Reshaping a nanobody interface with Gp51

A phenylalanine projected from a helix of the target protein, Gp51, with a leucine beside it and charged side chains around the edges of the site. The starting nanobody met this patch with both its CDR loops and its framework.

Target sequence: MHAKEIRRNMTEEALSVEFVMRGHPRISLAELSEACRLSQASTEFIIEQMVCFGVARRGAFGRYSLTNEYENGII

Starting nanobody: EVQLVESGGGLVQPGRSLTLSCAASGFISSFDIVGWYRQAPGKQRELVAAILRSRIIYADSVKGRFTISRDNAKNSIYLQMNSLRPEDTALYYCAAFDADEPRAYWGQGTQVTVSS

Computed backbone of the complex, before any changes:
């Protein structure tokens, strides 16, 4: 699935998650949930879908970032 | 290609207001998402405010004090900053995001300094 198609199909909540993550090298689920004004359950569902599609990656200590491939439009 | 140029920064006293402007060289109406980020010395860049497709989001630290807006006819994005505090001191960047492409376009930034 190409980055264009992924972005086109994002919900408003997923866009909020992406937008907060930009420029943030490692963000925790709790920080992301708070910044996006979403429940932790909803935030976790969204971020794990983003990991599944290669939009985000799961790092050490439960922290997440956007992938370079997504930010550069490679996928 | 789109170029973004911020203006309106400066040195102001706490409690005062500033309006930041972001002029685009291309058609800003082609971007679904626009926003303002800021970066203080020694800190990571953070989201200040963004206009998404159907909602506007603000960082908690600026909610109620800052207002983002866009004017497609003037090809511009604005950030009204009221009740400024020393903690708002940062380089402020305008950003625009294509509807279909995750690539972001960034300005060079405008400095805002809030000091007595």
């Amino acid at each position: 699935m190409h980055a264009k198609e992924i972005r086109r199909n994002m919900t408003e909540e997923a866009l909020s998650v992406e937008f907060v993550m930009r420029g943030h090298p490692r963000i925790s689920l709790a920080e992301l949930s708070e910044a996006c004004r979403l429940s932790q359950a909803s935030t976790e569902f969204i971020i794990e879908q983003m990991v599944c599609f290669g939009v985000a990656r799961r790092g050490a200590f439960g922290r997440y970032s956007l992938t370079n491939e997504y930010e550069n439009g490679i996928i | 290609e789109v170029q973004l140029v911020e203006s309106g920064g400066g040195l102001v006293q706490p409690g005062r207001s500033l309006t930041l402007s972001c002029a685009a060289s291309g058609f800003i109406s082609s971007f679904d998402i626009v926003g303002w980020y800021r970066q203080a010395p020694g800190k990571q860049r953070e989201l200040v405010a963004a206009i998404l497709r159907s909602r506007i989001i603000y960082a908690d630290s600026v909610k109620g004090r800052f207002t983002i807006s866009r004017d497609n006819a003037k090809n511009s994005i604005y950030l009204q900053m009221n009740s400024l505090r020393p903690e708002d001191t940062a380089l402020y960047y305008c950003a625009a995001f294509d509807a279909d492409e995750p690539r972001a376009y960034w300005g060079q930034g405008t400095q805002v300094t809030v000091s007595s």

All structures and binding effects described here were computed, and none was measured. Numbering runs sequentially along each chain, without an antibody scheme. Each variant carried substitutions in the nanobody and was compared with its parent, the best design so far, called the incumbent.

The first variant carried Ser54His in CDR2, where the serine lay against target Glu12 and made a backbone hydrogen bond with it. Predicted affinity was essentially unchanged, and the substitution was dropped. Histidine kept both contacts, presumably because a backbone bond asks little of the side chain.

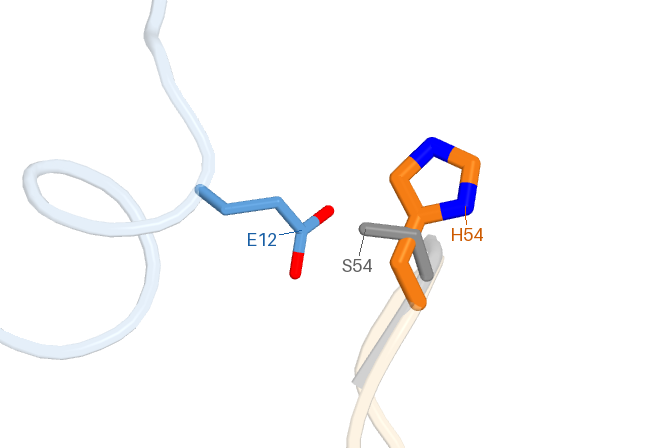
Ser54His beside Glu12, with the old side chain gray, the new one orange and the target residue blue. In every panel, a dashed line is a polar contact in that particular model; the text counts only contacts that most of the models share.

Arg53Asn came with Ala104Val. Arg53 in CDR2 touched target Glu12 and Leu15, with a backbone bond to the former, while Ala104 in CDR3 grazed target Arg22. Predicted affinity held level, so the incumbent stayed. Asn53 kept only the backbone bond, and Val104 reached target Phe19 and Arg22, so lost and gained packing may have cancelled.

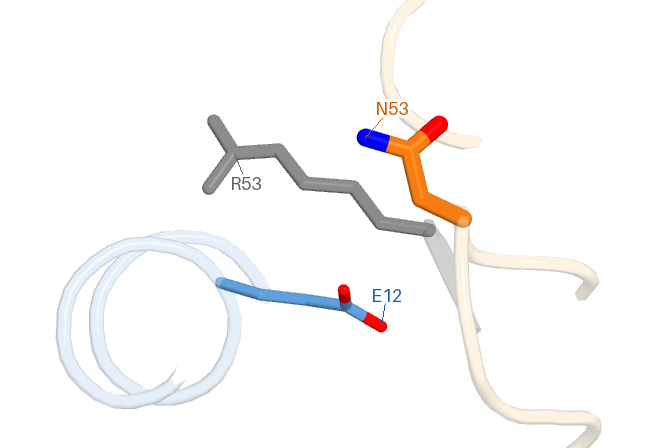
Arg53Asn near target Glu12, with the old binder laid onto the new pose.

Next came Gly35Ile, Arg55Val and Ile57Val. Gly35 in CDR1 had no steady contact; in CDR2, Arg55 brushed target Glu12, Ser16 and Cys36, and Ile57 brushed Ser16. Predicted affinity fell sharply, and the nanobody could not be placed reliably. The slight original contacts did not explain why.

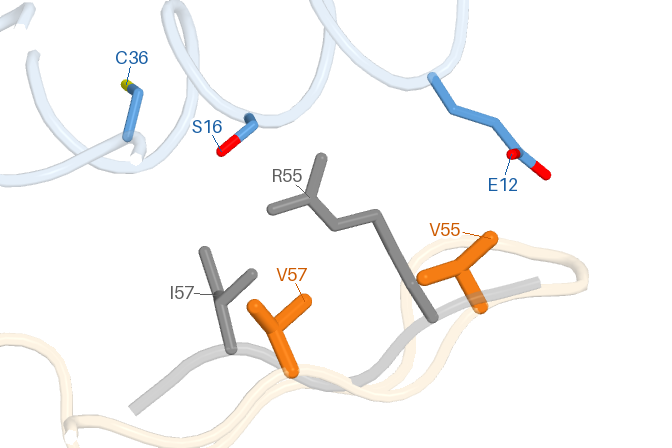
Arg55Val and Ile57Val with target Glu12, Ser16 and Cys36.

Arg53Ile, Glu101Gln and Ala104Tyr revisited the positions facing target Glu12, Leu15 and Arg22, and altered a CDR3 glutamate that skimmed target Lys4 and Arg7. There was a large decrease in predicted affinity, with no dependable structure to show which substitution was responsible.

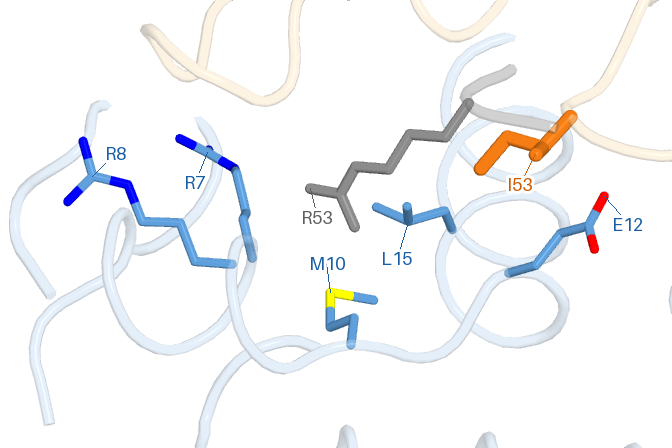
Arg53Ile with target Arg7, Met10, Glu12 and Leu15.

Val34Ile, Leu52Phe and Ile57Trp enlarged three side chains. Val34 in CDR1 made no steady contact, Leu52 in CDR2 rested on target Ser16 and Phe19, and Ile57 just reached Ser16. Predicted affinity fell steeply and the pose became uncertain. The aromatic rings may have crowded the target helix.

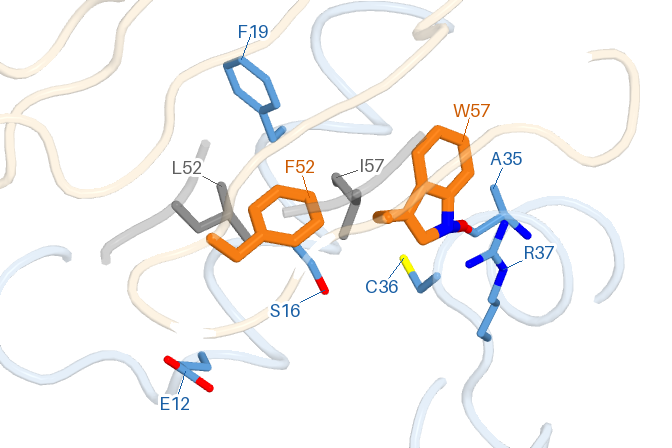
Leu52Phe and Ile57Trp with target Ser16, Phe19, Cys36 and Arg37.

Gly35Ser and Phe97Tyr introduced hydroxyls at the noncontacting glycine and on the CDR3 ring that lay against target Phe19 and Arg22. Predicted affinity decreased greatly, leaving no credible complex. Burying an unpartnered hydroxyl is costly, which could have applied at either position.

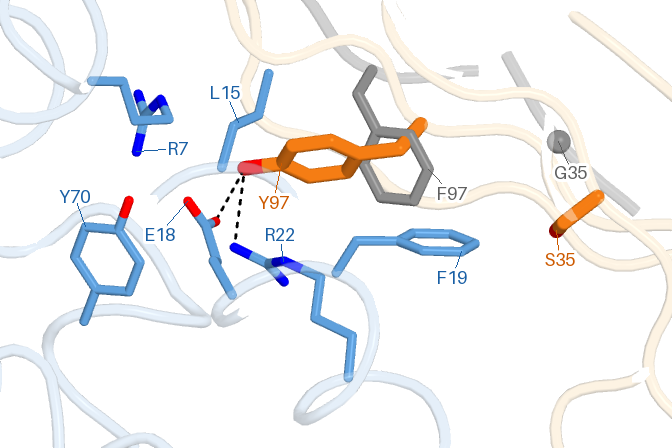
Phe97Tyr and Gly35Ser with target Leu15, Glu18, Phe19 and Arg22.

Ala104Tyr was then tried alone, at the edge of target Arg22. Predicted affinity fell far below the incumbent's, and no clear binding mode emerged. This substitution could therefore have accounted for the earlier triple containing it. Since valine had been tolerated, the likely problem was size.

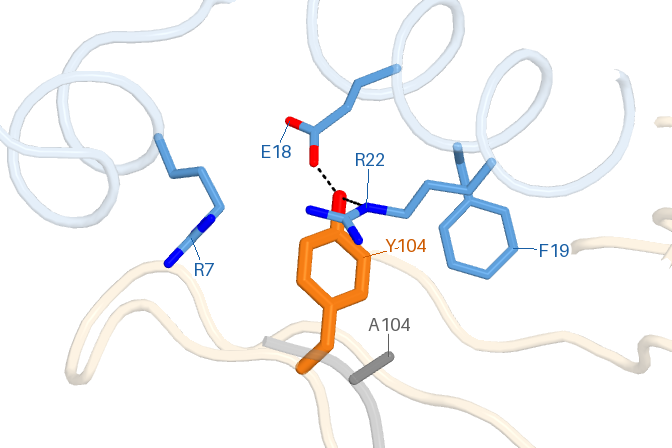
Ala104Tyr with target Arg7, Glu18, Phe19 and Arg22.

Leu52Lys replaced the leucine lying on target Ser16 and Phe19. The fall in predicted affinity was large, and the modelled placement was unreliable. A long, charged side chain probably fitted poorly against this partly hydrophobic surface.

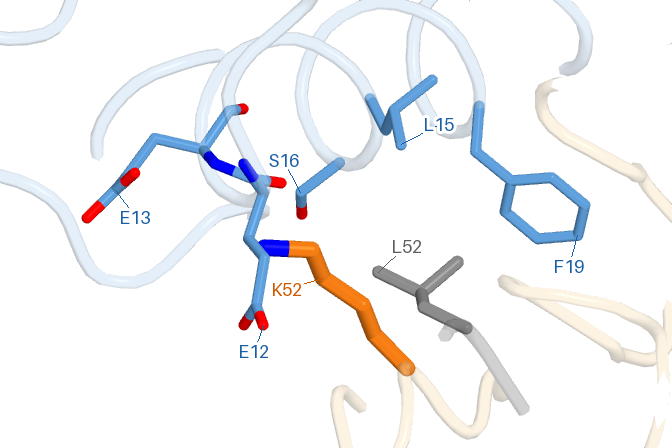
Leu52Lys with target Glu12, Leu15, Ser16 and Phe19.

Phe97Leu, still on the starting design, exchanged the ring against target Phe19 and Arg22 for a smaller, branched side chain. Predicted affinity rose, and this variant became the incumbent. Leu97 touched target Arg7, Leu15, Glu18 and Phe19, while nanobody Asp32, Gln44 and Arg45 gained contacts with target Leu15, His24 and Gly23, respectively. Leucine apparently let the surfaces settle together while keeping the contact hydrophobic.

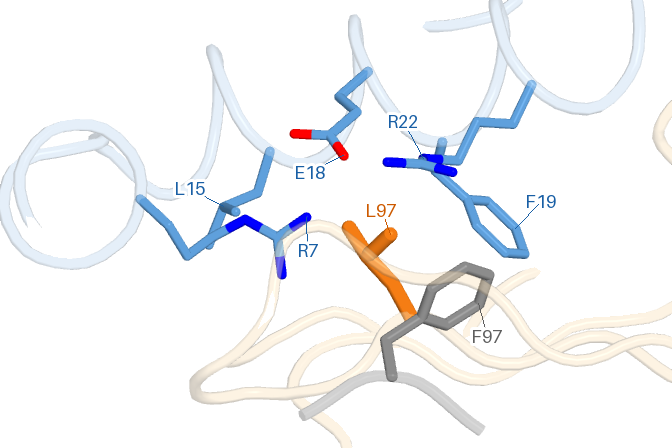
Phe97Leu with target Arg7, Leu15, Glu18, Phe19 and Arg22.

Leu52Arg, Ala95Leu and Glu101Trp followed. Leu52 now touched target Glu12 and Ser16, Ala95 in CDR3 lay on target Phe19, and Glu101 formed a salt bridge with target Lys4. Predicted affinity decreased sharply. Arg52 gained a salt bridge to Glu12 and Leu95 stayed on Phe19, but Trp101 lost the Lys4 bridge and nanobody Arg53 lost its backbone bond to Glu12. Those losses, or the added bulk, may have outweighed the new ion pair.

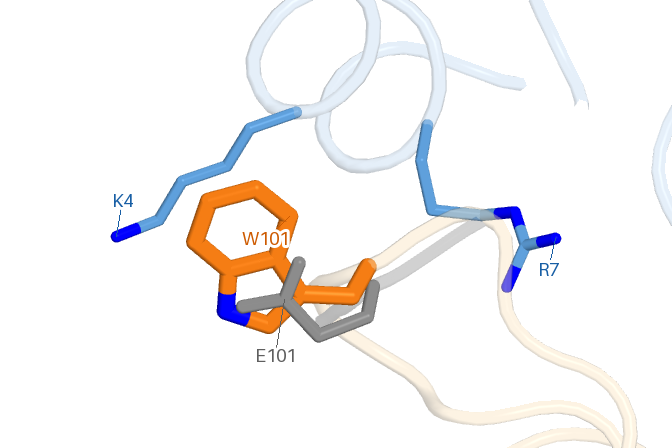
Glu101Trp with target Lys4 and Arg7.

Asp98Asn and Ala99Pro changed CDR3 where Asp98 made a backbone hydrogen bond to target Arg7 and Ala99 grazed it. Predicted affinity fell a long way. The bond survived, but nanobody Asp32 left target Leu15, and nanobody Ile57 left target Cys36 and Arg37. Stiffening the loop or removing an acid near a basic patch may have shifted the pose.

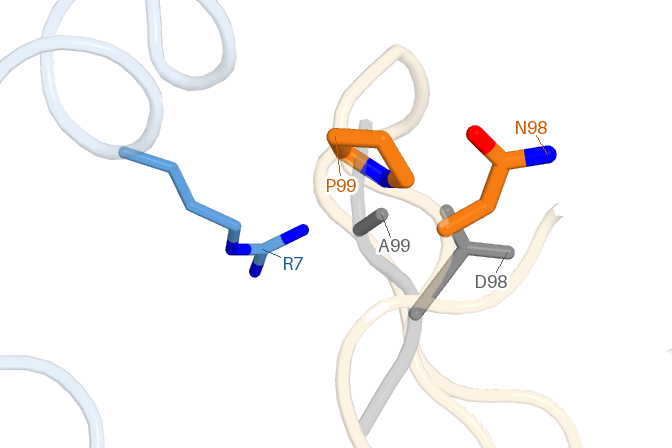
Asp98Asn and Ala99Pro beside target Arg7.

Ala59Met lengthened a CDR2 residue that scarcely reached target Arg37. Predicted affinity did not move appreciably, and the incumbent stood. Methionine made the same marginal contact, suggesting that its extra atoms found nothing to cover.

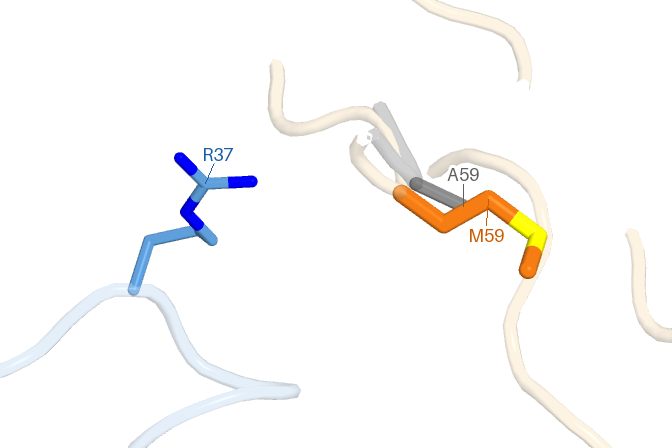
Ala59Met beside target Arg37.

Leu97Phe and Glu101Tyr replaced the leucine among target Arg7, Leu15, Glu18 and Phe19 and the glutamate paired with target Lys4. A large decrease in predicted affinity followed. Phe97 returned to target Phe19 and Arg22, and Tyr101 merely brushed Arg7. Undoing the earlier gain probably contributed, as may losing the salt bridge.

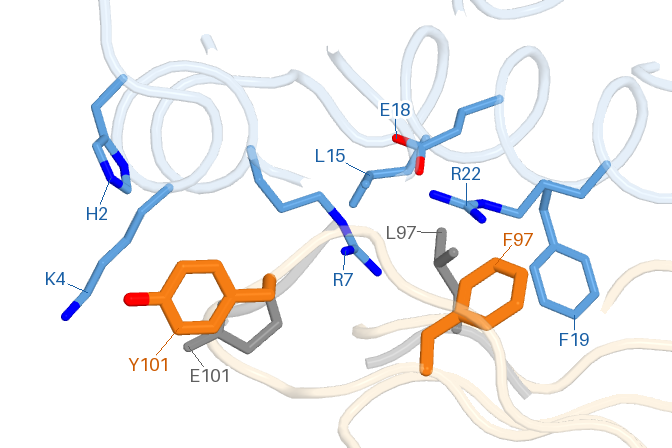
Leu97Phe and Glu101Tyr with target Lys4, Arg7, Phe19 and Arg22.

Leu52Ala shortened the side chain on target Glu12 and Ser16, while Asp100Glu lengthened a CDR3 acid loosely touching target Lys4 and Arg7. Predicted affinity increased, and both substitutions were carried forward. Neither new residue made much contact. However, nanobody Arg53 traded its bond to Glu12 for one to the backbone of target Met10 and reached target Leu15, while nanobody Arg55 settled on Glu12. Less bulk at position 52 may have let its neighbours fit better.

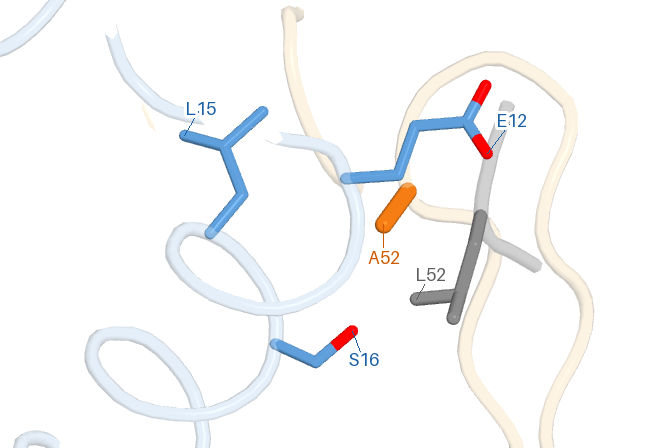
Leu52Ala with target Glu12, Leu15 and Ser16.

Ile33Ala, Ser54His and Ala99Gly came together. Ile33 in CDR1 lay on target Phe19, Ser54 hydrogen-bonded to target Glu12, and Ala99 skimmed target Arg7. Predicted affinity rose, giving a new incumbent. Ala33 touched both Leu15 and Phe19 of the target, while His54 and Gly99 kept their predecessors' contacts. Nanobody Asp32 gained a salt bridge to Arg7, and nanobody Ala52 closed onto target Leu15 and Ser16. A closer approach permitted by Ala33 was plausible, though its effect was not isolated.

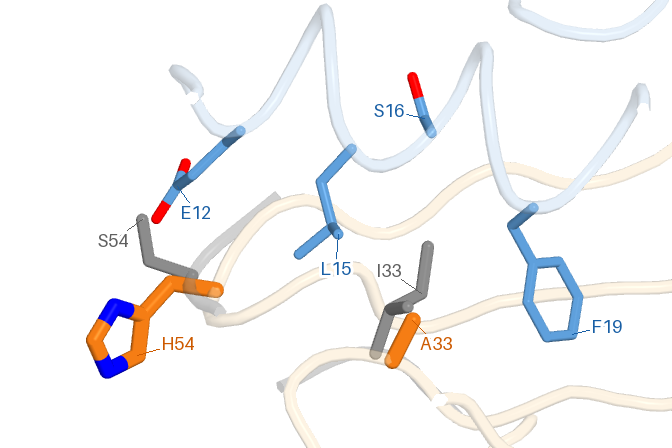
Ile33Ala and Ser54His with target Glu12, Leu15, Ser16 and Phe19.

Gly35Gln and Ala52Arg replaced a glycine just reaching target Phe19 and the alanine against target Leu15 and Ser16. Predicted affinity fell heavily, and no trustworthy pose remained. Crowding seemed likely, since every variant that enlarged either position had fared similarly.

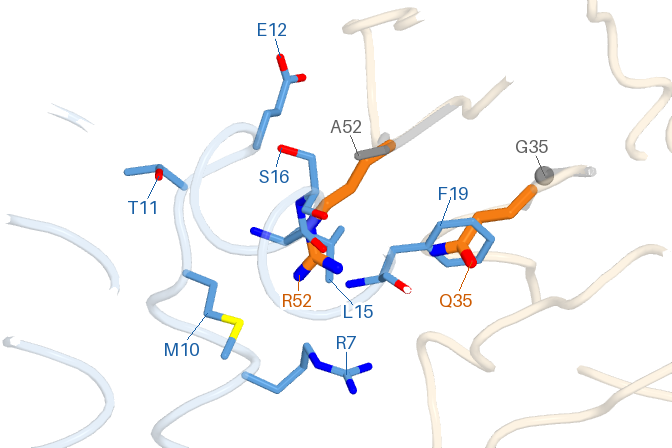
Ala52Arg and Gly35Gln laid onto the earlier design's pose, with target Glu12, Leu15, Ser16 and Phe19.

Glu100Asp restored the shorter acid where glutamate only grazed target Lys4. Predicted affinity stayed about the same, and the incumbent kept Glu100. Asp100 remained peripheral, near target Lys4 and Arg8, which suggested that the earlier paired gain had come mainly from Leu52Ala.

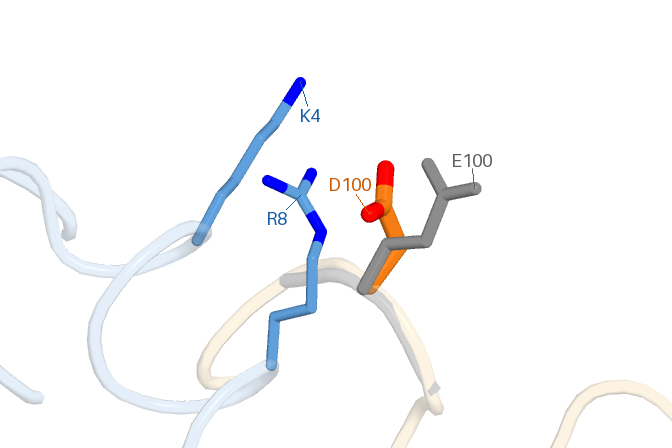
Glu100Asp with target Lys4 and Arg8.

The best design carried Ile33Ala, Leu52Ala, Ser54His, Phe97Leu, Ala99Gly and Asp100Glu. Its predicted affinity was far above that of the start, and its interface was modelled with confidence.

Final nanobody: EVQLVESGGGLVQPGRSLTLSCAASGFISSFDAVGWYRQAPGKQRELVAAIARHRIIYADSVKGRFTISRDNAKNSIYLQMNSLRPEDTALYYCAALDGEEPRAYWGQGTQVTVSS

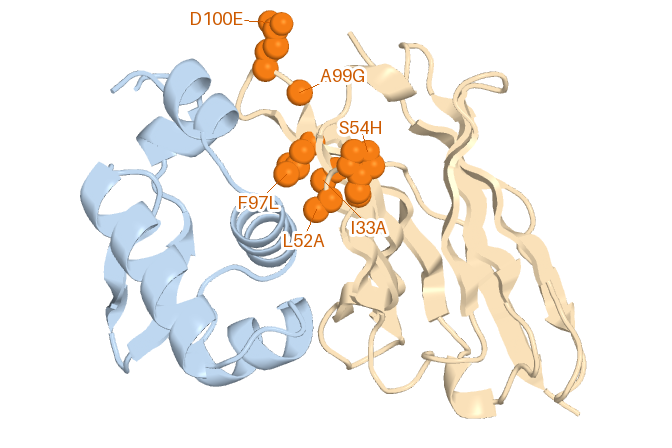
The final complex, with Gp51 pale blue, the nanobody pale orange and side chains that differ from the start as orange spheres.

The predictions favoured a compact hydrophobic surface over target Leu15 and Phe19: leucine at nanobody position 97 and alanines at 33 and 52, supported by nanobody Tyr37, Leu47, Ala50 and Ala95. Around it they favoured polar partners. Nanobody Asp32, Glu101 and Asp60 paired with target Arg7, Lys4 and Arg37, respectively. Nanobody Arg53 and Arg55 hydrogen-bonded to the target backbone, and either serine or histidine at 54 bonded to target Glu12. Positions 59 and 100 tolerated the changes tried.

The clearest things to avoid were lysine at 52 and tyrosine at 104, each of which sharply lowered predicted affinity alone. Replacing Gly35 or Glu101, or introducing Phe52, Arg52, Tyr97, Asn98 or Pro99, was also disfavoured, though only in combinations. Near target Phe19, the modelled gains came with smaller side chains.